# Fitting a helical minibinder to a bacterial Aha1-like protein

A surface that mixes small nonpolar side chains with acidic loops poses two chemical problems at once. A binder must cover the nonpolar part closely enough to exclude water, while leaving the polar groups either solvated or suitably paired. The site considered here, on a bacterial Activator of Hsp90 ATPase homologue 1/2-like C-terminal domain-containing protein, sets an alanine-rich helix beside loops bearing several aspartates.

Target sequence: MGRTDRASRVIAAPPATVYSALLDRESLEVWLPPDGMRGRVEQWDPRPGGGFRMVLTYLDPADSPGKTSDATDVVDVGFAALVPPERVVQRAVFEAEDPSYAGTMTMTWHLTATGEGTEVTVTATDVPPGIEQAVHEAGIASSLANLASYLEAAD

Starting binder, 85 residues in three helices: GREDLSPEIRRIFENILDLIEGVERIVEENKESGDYREANKKLISAAHLLERHGREIGRQSPEALAELLERLRRANERLQEADRR

Predicted starting complex, target first:
């Protein structure tokens, strides 16, 4: 499966500031959930070989795709590589009974300095087949827009 | 096509399409302001509806699902390009 899901955005903040937001528990709960969801980070361990658990809850239960029985999605994320201030590699496993969500997805965050801030490019490989590419790319774009709003409002 | 969709699923299909067209319109209209917050909200709303209903849309009409996914992909691409500057 040679599929790569991708989104990018220029964020008006230095790479070190963007990088810090990727590794800050409280900021992740604010910006990482796509719009329409609330997130809670559990088991926070921000180091290589560490990770966290994200519990995502749909604000309107009717929007839930049924990955879990209580209108939540649970994702276990491992930090495969932390290269400050330019790269974070994550390995994500969805906790779902539907086998179309099985497997380990690799998410890579690339941070490149630009004259106006940081170009953040997210790529995902080994994406579970239960996740449509167009839908996943829209979700990543939503998270990036939230990150931009989070960091730009702090200025 | 969409004529193969039950009335309920066709309504959902049209709602998703309206959201996507809204993204496209806002991207075109807001080039000067650079304010794409409402387009981002519409995009993710369309994606959530597709995530929830896409299997059933595709069961009734694979072509209808393919159309929505391609339109979502293109709208997202245009929005991301506009937001890049």
């Amino acid at each position: 499966m040679g599929r790569t899901d991708r989104a990018s955005r220029v964020i008006a903040a230095p790479p070190a500031t963007v990088y810090s937001a990727l590794l800050d528990r409280e900021s992740l709960e604010v910006w990482l959930p796509p719009d329409g969801m609330r997130g809670r980070v559990e088991q926070w361990d921000p180091r290589p070989g560490g990770g966290f658990r994200m519990v995502l809850t749909y604000l309107d239960p009717a929007d839930s795709p049924g990955k879990t029985s209580d209108a939540t999605d649970v994702v276990d994320v491992g930090f495969a590589a932390l290269v400050p201030p330019e790269r974070v590699v994550q390995r994500a496993v969805f906790e779902a009974e539907d086998p179309s969500y099985a497997g380990t997805m690799t998410m890579t965050w690339h941070l490149t300095a630009t004259g106006e801030g940081t170009e953040v490019t997210v790529t995902a490989t080994d994406v579970p087949p239960g996740i449509e590419q167009a839908v996943h790319e829209a979700g990543i774009a939503s998270s990036l827009a939230n990150l931009a709003s989070y960091l730009e409002a702090a200025d | 096509g969409r004529e193969d969709l039950s009335p309920e699923i066709r309504r959902i299909f049209e709602n998703i399409l309206d959201l996507i067209e809204g993204v496209e319109r806002i991207v075109e209209e807001n080039k000067e302001s650079g304010d794409y917050r409402e387009a981002n909200k519409k995009l993710i709303s369309a994606a959530h509806l597709l995530e929830r209903h896409g299997r059933e849309i595709g069961r009734q009409s694979p072509e209808a699902l393919a159309e929505l996914l391609e339109r979502l992909r293109r709208a997202n691409e245009r929005l991301q390009e506009a937001d890049r500057r």

All structures and binding effects described here were computed, and none was measured. Each variant was made from the template, meaning the best design up to that point, and compared with it. Edited residues always belong to the binder.

## 1. Leu69 to Arg and Asp83 to Gln

In helix 3, Leu69 lay against target Glu132 and Ala134, and Asp83 formed a salt bridge with target Arg9. Judged against the template, the variant's predicted hold was far looser. No reliable bound arrangement emerged. Losing either the nonpolar contact or the charge pair could have been responsible.

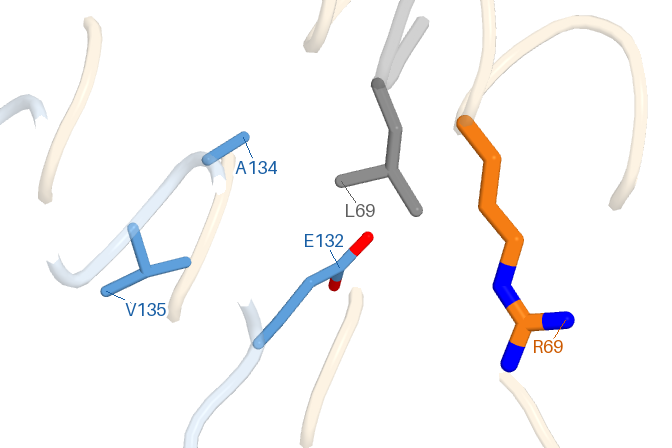
Leu69 to Arg, with the old side chain in gray, the new one in orange, and target Glu132, Ala134 and Val135 in blue. The close-ups each come from a single predicted structure, whose polar contacts are dashed; the text counts only contacts that most of the models share.

## 2. Glu51 to Trp and Leu72 to Phe

Glu51 in helix 2 touched target Val135, and Leu72 in helix 3 touched target Ala134 and Val135. Modelled binding was far worse than the template's. Trp51 reached target Phe94, Tyr101 and Ile131, and Phe72 met Val135 and Ala138, but the binder shifted and its Gln80 left target Ala141. The rings may have been too bulky for the original fit.

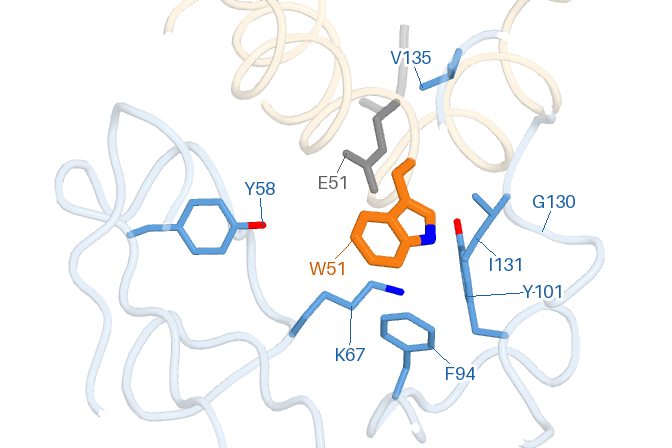
Glu51 to Trp, with target Phe94, Tyr101, Ile131 and Val135.

## 3. Leu43 to Trp and Asn76 to Arg

Leu43 in helix 2 rested on target Ala138, while Asn76 in helix 3 grazed target Glu137, Ala138 and Ala141. Predicted affinity was severely compromised. The binder could not be placed with confidence, perhaps because two larger side chains crowded the same stretch of target helix.

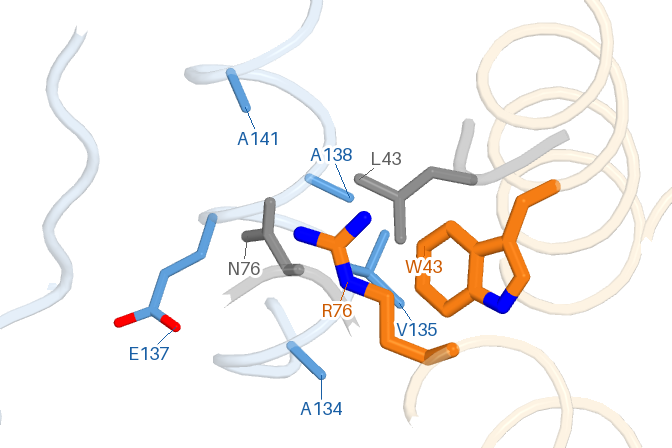
Leu43 to Trp and Asn76 to Arg, with target Glu137, Ala138 and Ala141.

## 4. Glu51 to Val and Asn76 to Val

Glu51 contacted target Val135, and Asn76 skimmed the target helix. The computed hold was much looser than the template's, with no dependable docking geometry. Valine branches near the backbone and suits helices poorly, which could have mattered at either position.

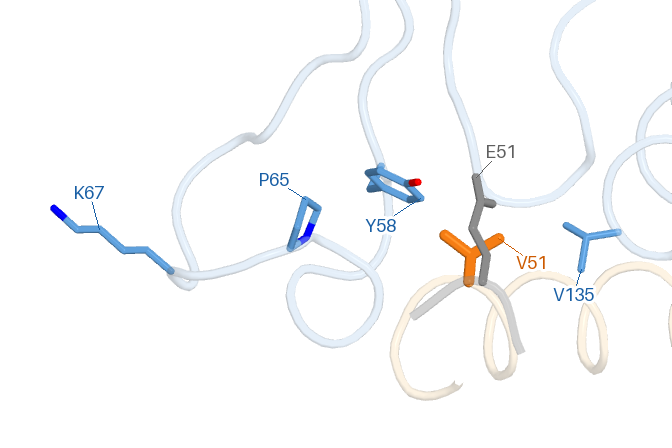
Glu51 to Val, with target Tyr58, Pro65, Lys67 and Val135.

## 5. Leu43 to Phe and Arg85 to Leu

Leu43 sat on target Ala138, whereas the terminal Arg85 had no lasting partner. Binding was predicted to be far worse than the template's, and the complex was poorly defined. Taken with variant 3, this suggested too little room for an aromatic ring at position 43.

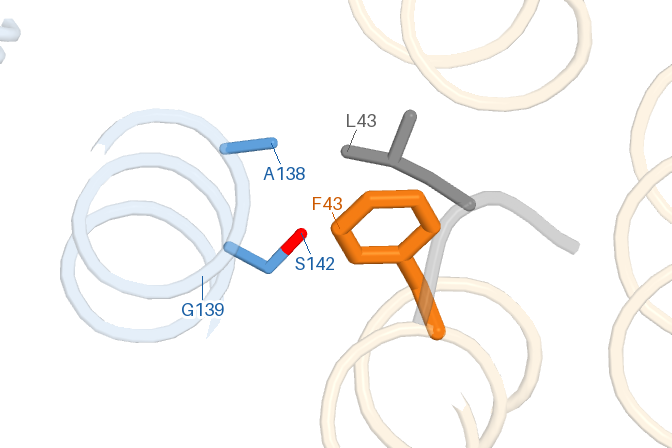
Leu43 to Phe, with target Ala138, Gly139 and Ser142.

## 6. Glu14 to Asp and Glu51 to Met

Glu14 in helix 1 made no persistent target contact, and Glu51 touched target Val135. Expected affinity was greatly compromised. Met51 lay against target Ile131 and Val135 and made a backbone hydrogen bond to Tyr101, while binder Leu72 lost target Ala134. Position 51 may need a polar tip, although aspartate could also have destabilized helix 1.

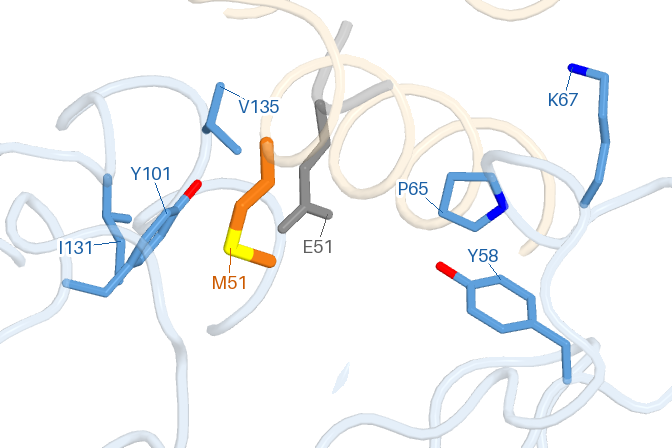
Glu51 to Met, with target Tyr101, Ile131 and Val135.

## 7. Leu50 to Met and Glu51 to Asp

These helix 2 neighbors both touched target Val135, Leu50 only lightly. Against the template, the modelled hold was looser. Met50 remained marginal, while Asp51 sat close to target Asp73. Repulsion between the two carboxylates was a likely cost.

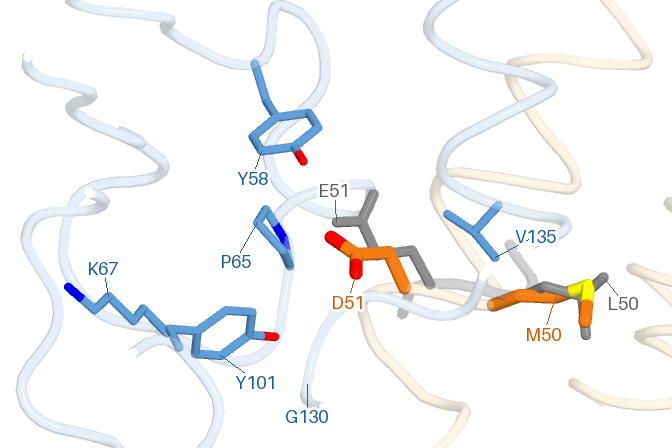
Glu51 to Asp and Leu50 to Met, with target Tyr58, Lys67 and Val135.

## 8. Leu65 to Arg and Leu72 to Ile

In helix 3, Leu65 brushed target Glu132, and Leu72 covered target Ala134 and Val135. Predicted binding was worse than the template's. Arg65 gained a salt bridge to target Glu132, but Ile72 scarcely reached the target helix. Moving the branch point toward the backbone probably cost more in packing than the charge pair returned.

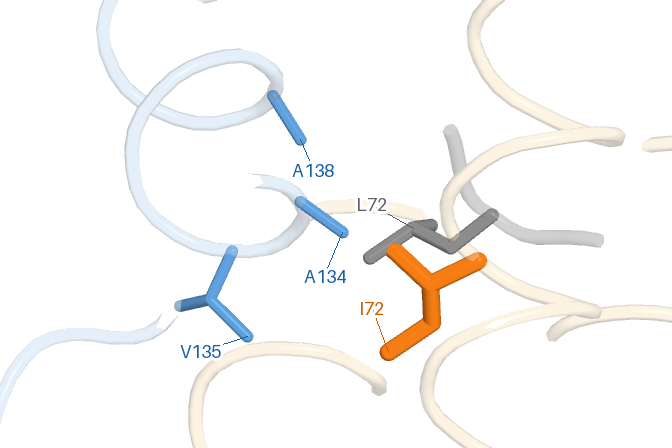
Leu72 to Ile, with target Ala134, Val135 and Ala138.

## 9. Ala47 to Ile and Asp83 to Glu

Ala47 in helix 2 nestled against target Val135, and Asp83 paired with target Arg9. Computed affinity was heavily compromised, and no trustworthy placement was found. Since glutamate kept the charge, crowding by Ile47 seemed the likelier cause, though neither edit was tested alone.

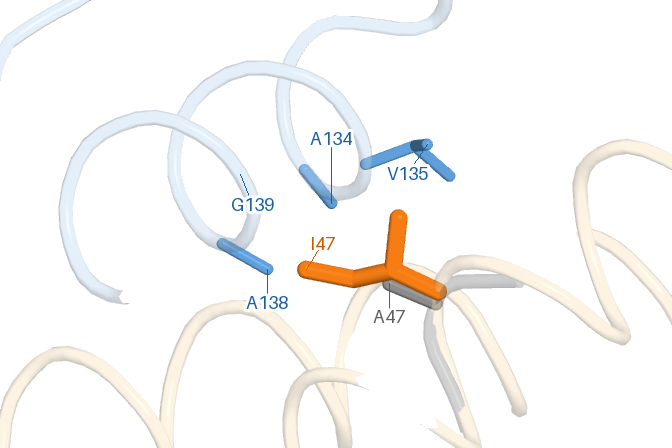
Ala47 to Ile, laid onto the template's pose, with target Val135, Ala138 and Gly139.

## 10. Ser45 to Arg and Glu51 to Gln

In helix 2, Ser45 had no regular partner, and Glu51 touched target Val135. Judged against the template, the predicted hold was firmer. Arg45 formed a salt bridge with target Asp63, which binder His48 now touched too. Gln51 lay against target Pro65 and Val135 and hydrogen-bonded to target Tyr101 and the Gly130 backbone.

Both edits made the binder more positive near acidic loops, and an amide can donate hydrogen bonds where a carboxylate cannot, so either may have helped. This variant became the template.

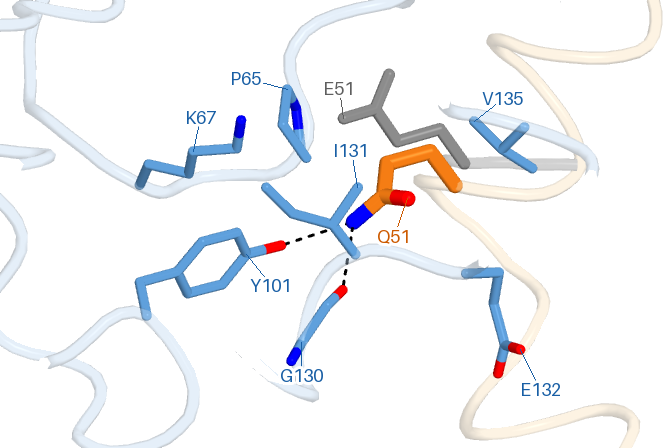
Glu51 to Gln, with target Pro65, Tyr101, Gly130 and Val135.

## 11. Leu72 to Phe and Arg84 to Met

Leu72 contacted target Ala134 and Val135, while Arg84, late in helix 3, had no stable partner in this template. Modelled binding was far worse. Phe72 met target Val135 and Ala138, and the binder shifted, bringing helix 1 onto target Asp63 and Pro65 but costing its own Ala47, His48 and Gln51 contacts. As in variant 2, the ring may have displaced the binder.

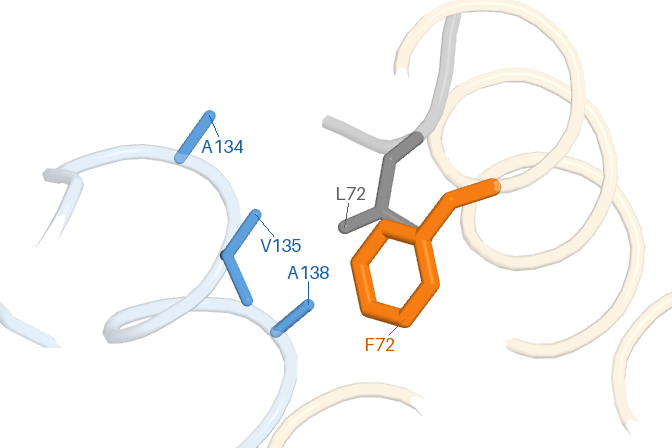
Leu72 to Phe, with target Ala134, Val135 and Ala138.

## 12. Arg52 to Pro and Asn76 to Met

Arg52 in helix 2 hydrogen-bonded to the backbone of target Ala62 and Ser64, and Asn76 lightly touched the target helix. Predicted affinity was severely compromised, with no well-defined complex. Proline cannot donate those bonds and disrupts helices, although Met76 may have contributed.

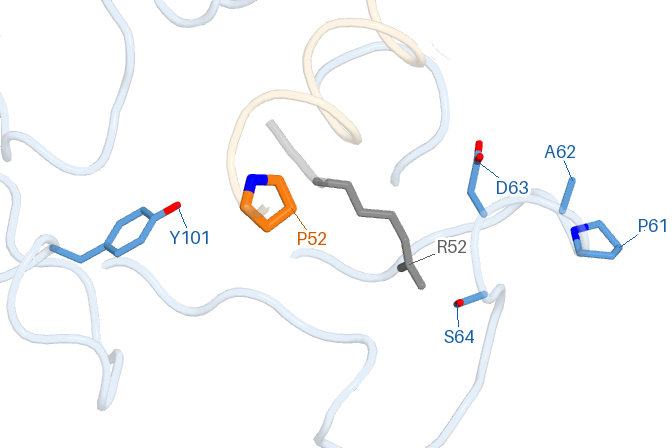
Arg52 to Pro, with target Ala62, Asp63 and Ser64.

## 13. Lys41 to Tyr and Arg52 to Gln

Lys41 in helix 2 grazed target Asp35, and Arg52 held the target backbone at Ala62 and Ser64. The expected hold was looser than the template's. Both new residues made only glancing contacts, and binder His48 and Gln51 lost target Asp63 and Pro65, respectively. Glutamine probably lacked the reach and charge to secure this loop.

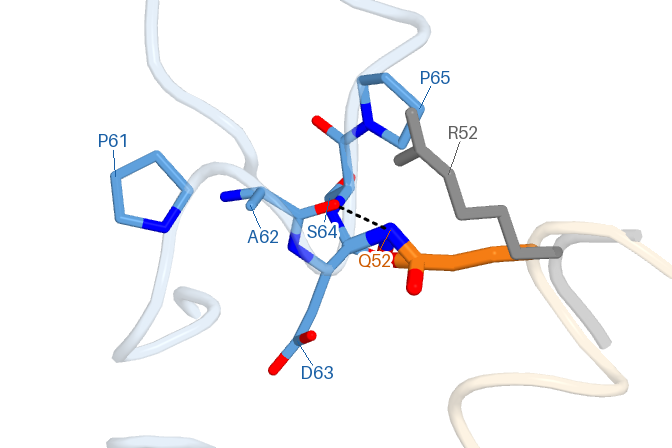
Arg52 to Gln, with target Ala62, Asp63, Ser64 and Pro65.

## 14. Arg52 to Val and Asn76 to Tyr

Arg52 bonded to the target loop, and Asn76 lay just within reach of target Ala138. Computed binding was far worse than the template's, and the binder's position was uncertain. Valine could not replace arginine's hydrogen bonds, and tyrosine may have crowded the target helix.

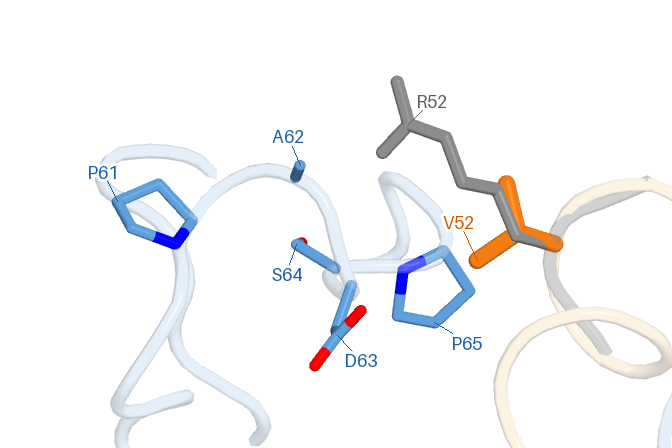
Arg52 to Val, laid onto the template's pose, with target Ala62, Asp63 and Ser64.

## 15. Ile44 to Gly and Leu65 to Lys

Ile44 in helix 2 pressed against target Pro34, Asp35 and Ser142, while Leu65 brushed target Glu132. Predicted affinity improved. Gly44 made a backbone hydrogen bond to target Ser142, and Lys65 formed a salt bridge with target Glu132. The binder shifted, placing its Glu8 and Ile12 on target Pro65 and bonding its Asn15 to target Asp63, while its His48, Gln51 and Arg52 gave up contacts with that loop.

Glycine usually destabilizes a helix, but removing the side chain may have allowed a closer approach. Its contribution could not be separated from that of Lys65. This variant became the template.

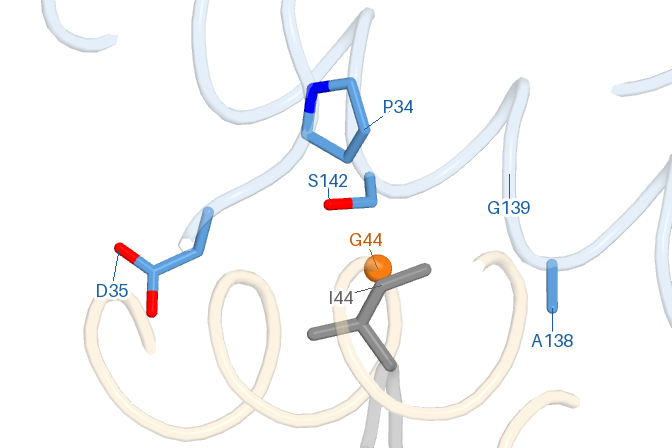
Ile44 to Gly, with target Pro34, Asp35 and Ser142.

## 16. Glu8 to Leu and Leu72 to Tyr

Glu8 in helix 1 touched target Pro65, and Leu72 now covered target Val135 and Ala138. Against the template, the modelled hold was far looser. Leu8 kept its contact, but Tyr72 retained only target Ala138, and binder Leu43 and Ala47 lost their packing on the target helix. The ring probably wedged the surfaces apart.

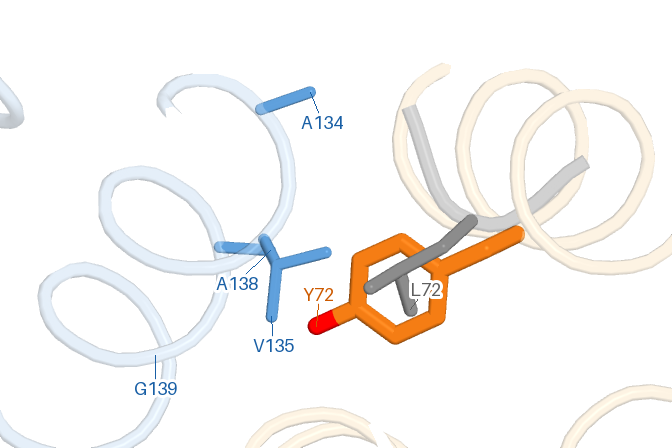
Leu72 to Tyr, with target Ala134, Val135 and Ala138.

## 17. Leu43 to Met and Arg45 to His

Leu43 rested on target Ala138, and Arg45 formed salt bridges with target Asp35 and Asp63. Predicted binding was on par with that of the template, which was retained. Met43 kept its contact, and His45 touched target Asp35 and hydrogen-bonded to Asp63. Binder Ala47 and Leu72 left target Val135, with Leu72 gaining target Ala134. A flexible chain and a polar ring apparently served adequately together.

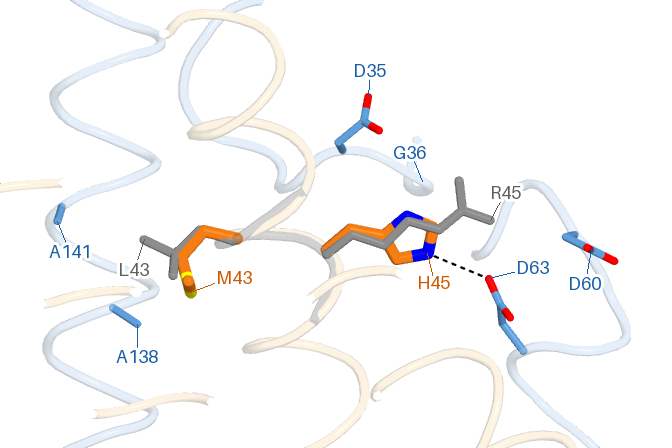
Arg45 to His and Leu43 to Met, with target Asp35, Asp63 and Ala138.

## 18. Arg11 to Ile and Arg37 to Thr

Arg11 in helix 1 hydrogen-bonded to the backbone of target Ala62, and Arg37 in helix 2 skimmed target Ser149. Computed affinity was essentially unaltered, and the template stayed. Thr37 remained marginal, Ile11 had no lasting contact, and binder Asn15 lost its bond to target Asp63. These peripheral bonds probably contributed little.

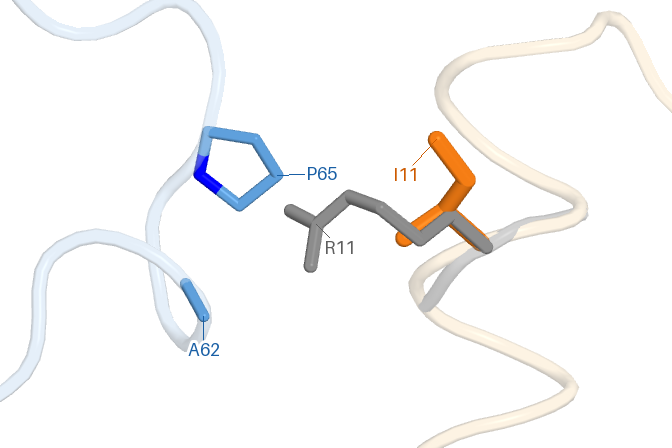
Arg11 to Ile, with target Ala62 and Pro65.

## 19. Glu8 to Asp and Ile12 to Leu

Both helix 1 residues lay against target Pro65. The predicted hold was neither appreciably firmer nor looser, and the template was kept. Leu12 preserved its contact, Asp8 did not, and binder Asn15 again lost target Asp63. This edge of the interface appeared tolerant.

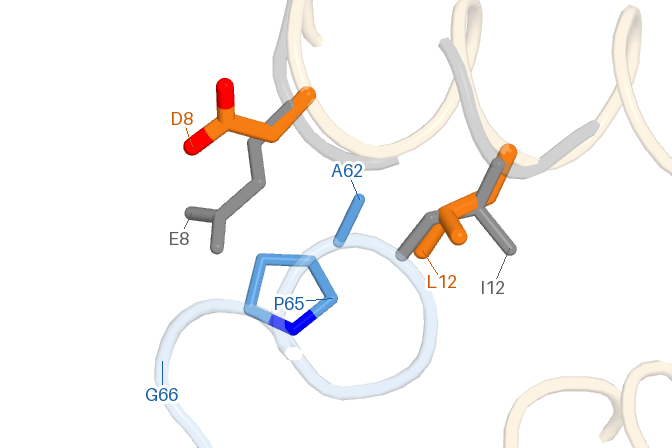
Ile12 to Leu and Glu8 to Asp, with target Ala62, Pro65 and Gly66.

## What this target wants from a binder

The best design was variant 15, which carried Ile44 to Gly, Ser45 to Arg, Glu51 to Gln and Leu65 to Lys. It was predicted to bind far better than the start, with a confidently modelled interface.

Final sequence: GREDLSPEIRRIFENILDLIEGVERIVEENKESGDYREANKKLGRAAHLLQRHGREIGRQSPEAKAELLERLRRANERLQEADRR

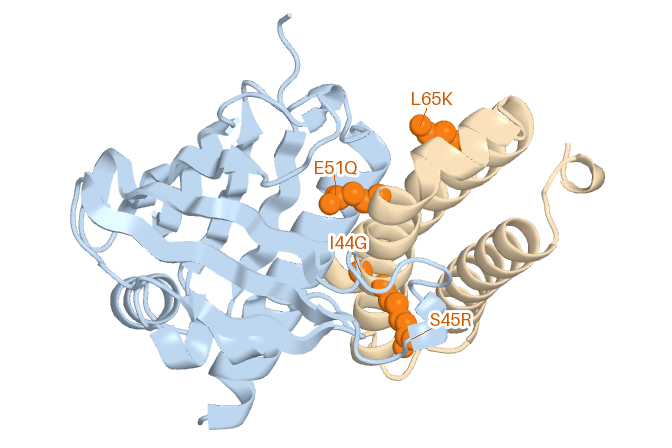
The final complex, with the target in pale blue, the binder in pale orange, and side chains that differ from the start as orange spheres.

Against target Val135 and Ala138, the predictions favored modest aliphatic side chains on the binder: leucine or possibly methionine at 43, alanine at 47 and leucine at 72. Glycine at 44 accompanied a backbone bond to target Ser142.

Toward the target's loops, they favored positive charges and hydrogen-bond donors. In the final model, binder Arg45 paired with target Asp35 and Asp63, binder Arg52 with target Asp73, and binder Lys65 with target Glu132, while binder Gln51 supplied a neutral polar residue by target Tyr101. Binder His48 and Arg55 also engaged these loops but were never varied. Helix 1 contacts seemed more dispensable.

The predictions argued against aromatic rings at binder positions 43 and 72, bulk at 47, acidic or nonpolar residues at 51, and replacing Arg52. They also favored keeping binder Leu69, Asn76 and Asp83, the last paired with target Arg9. Because all edits came in pairs, each of these preferences remains an inference.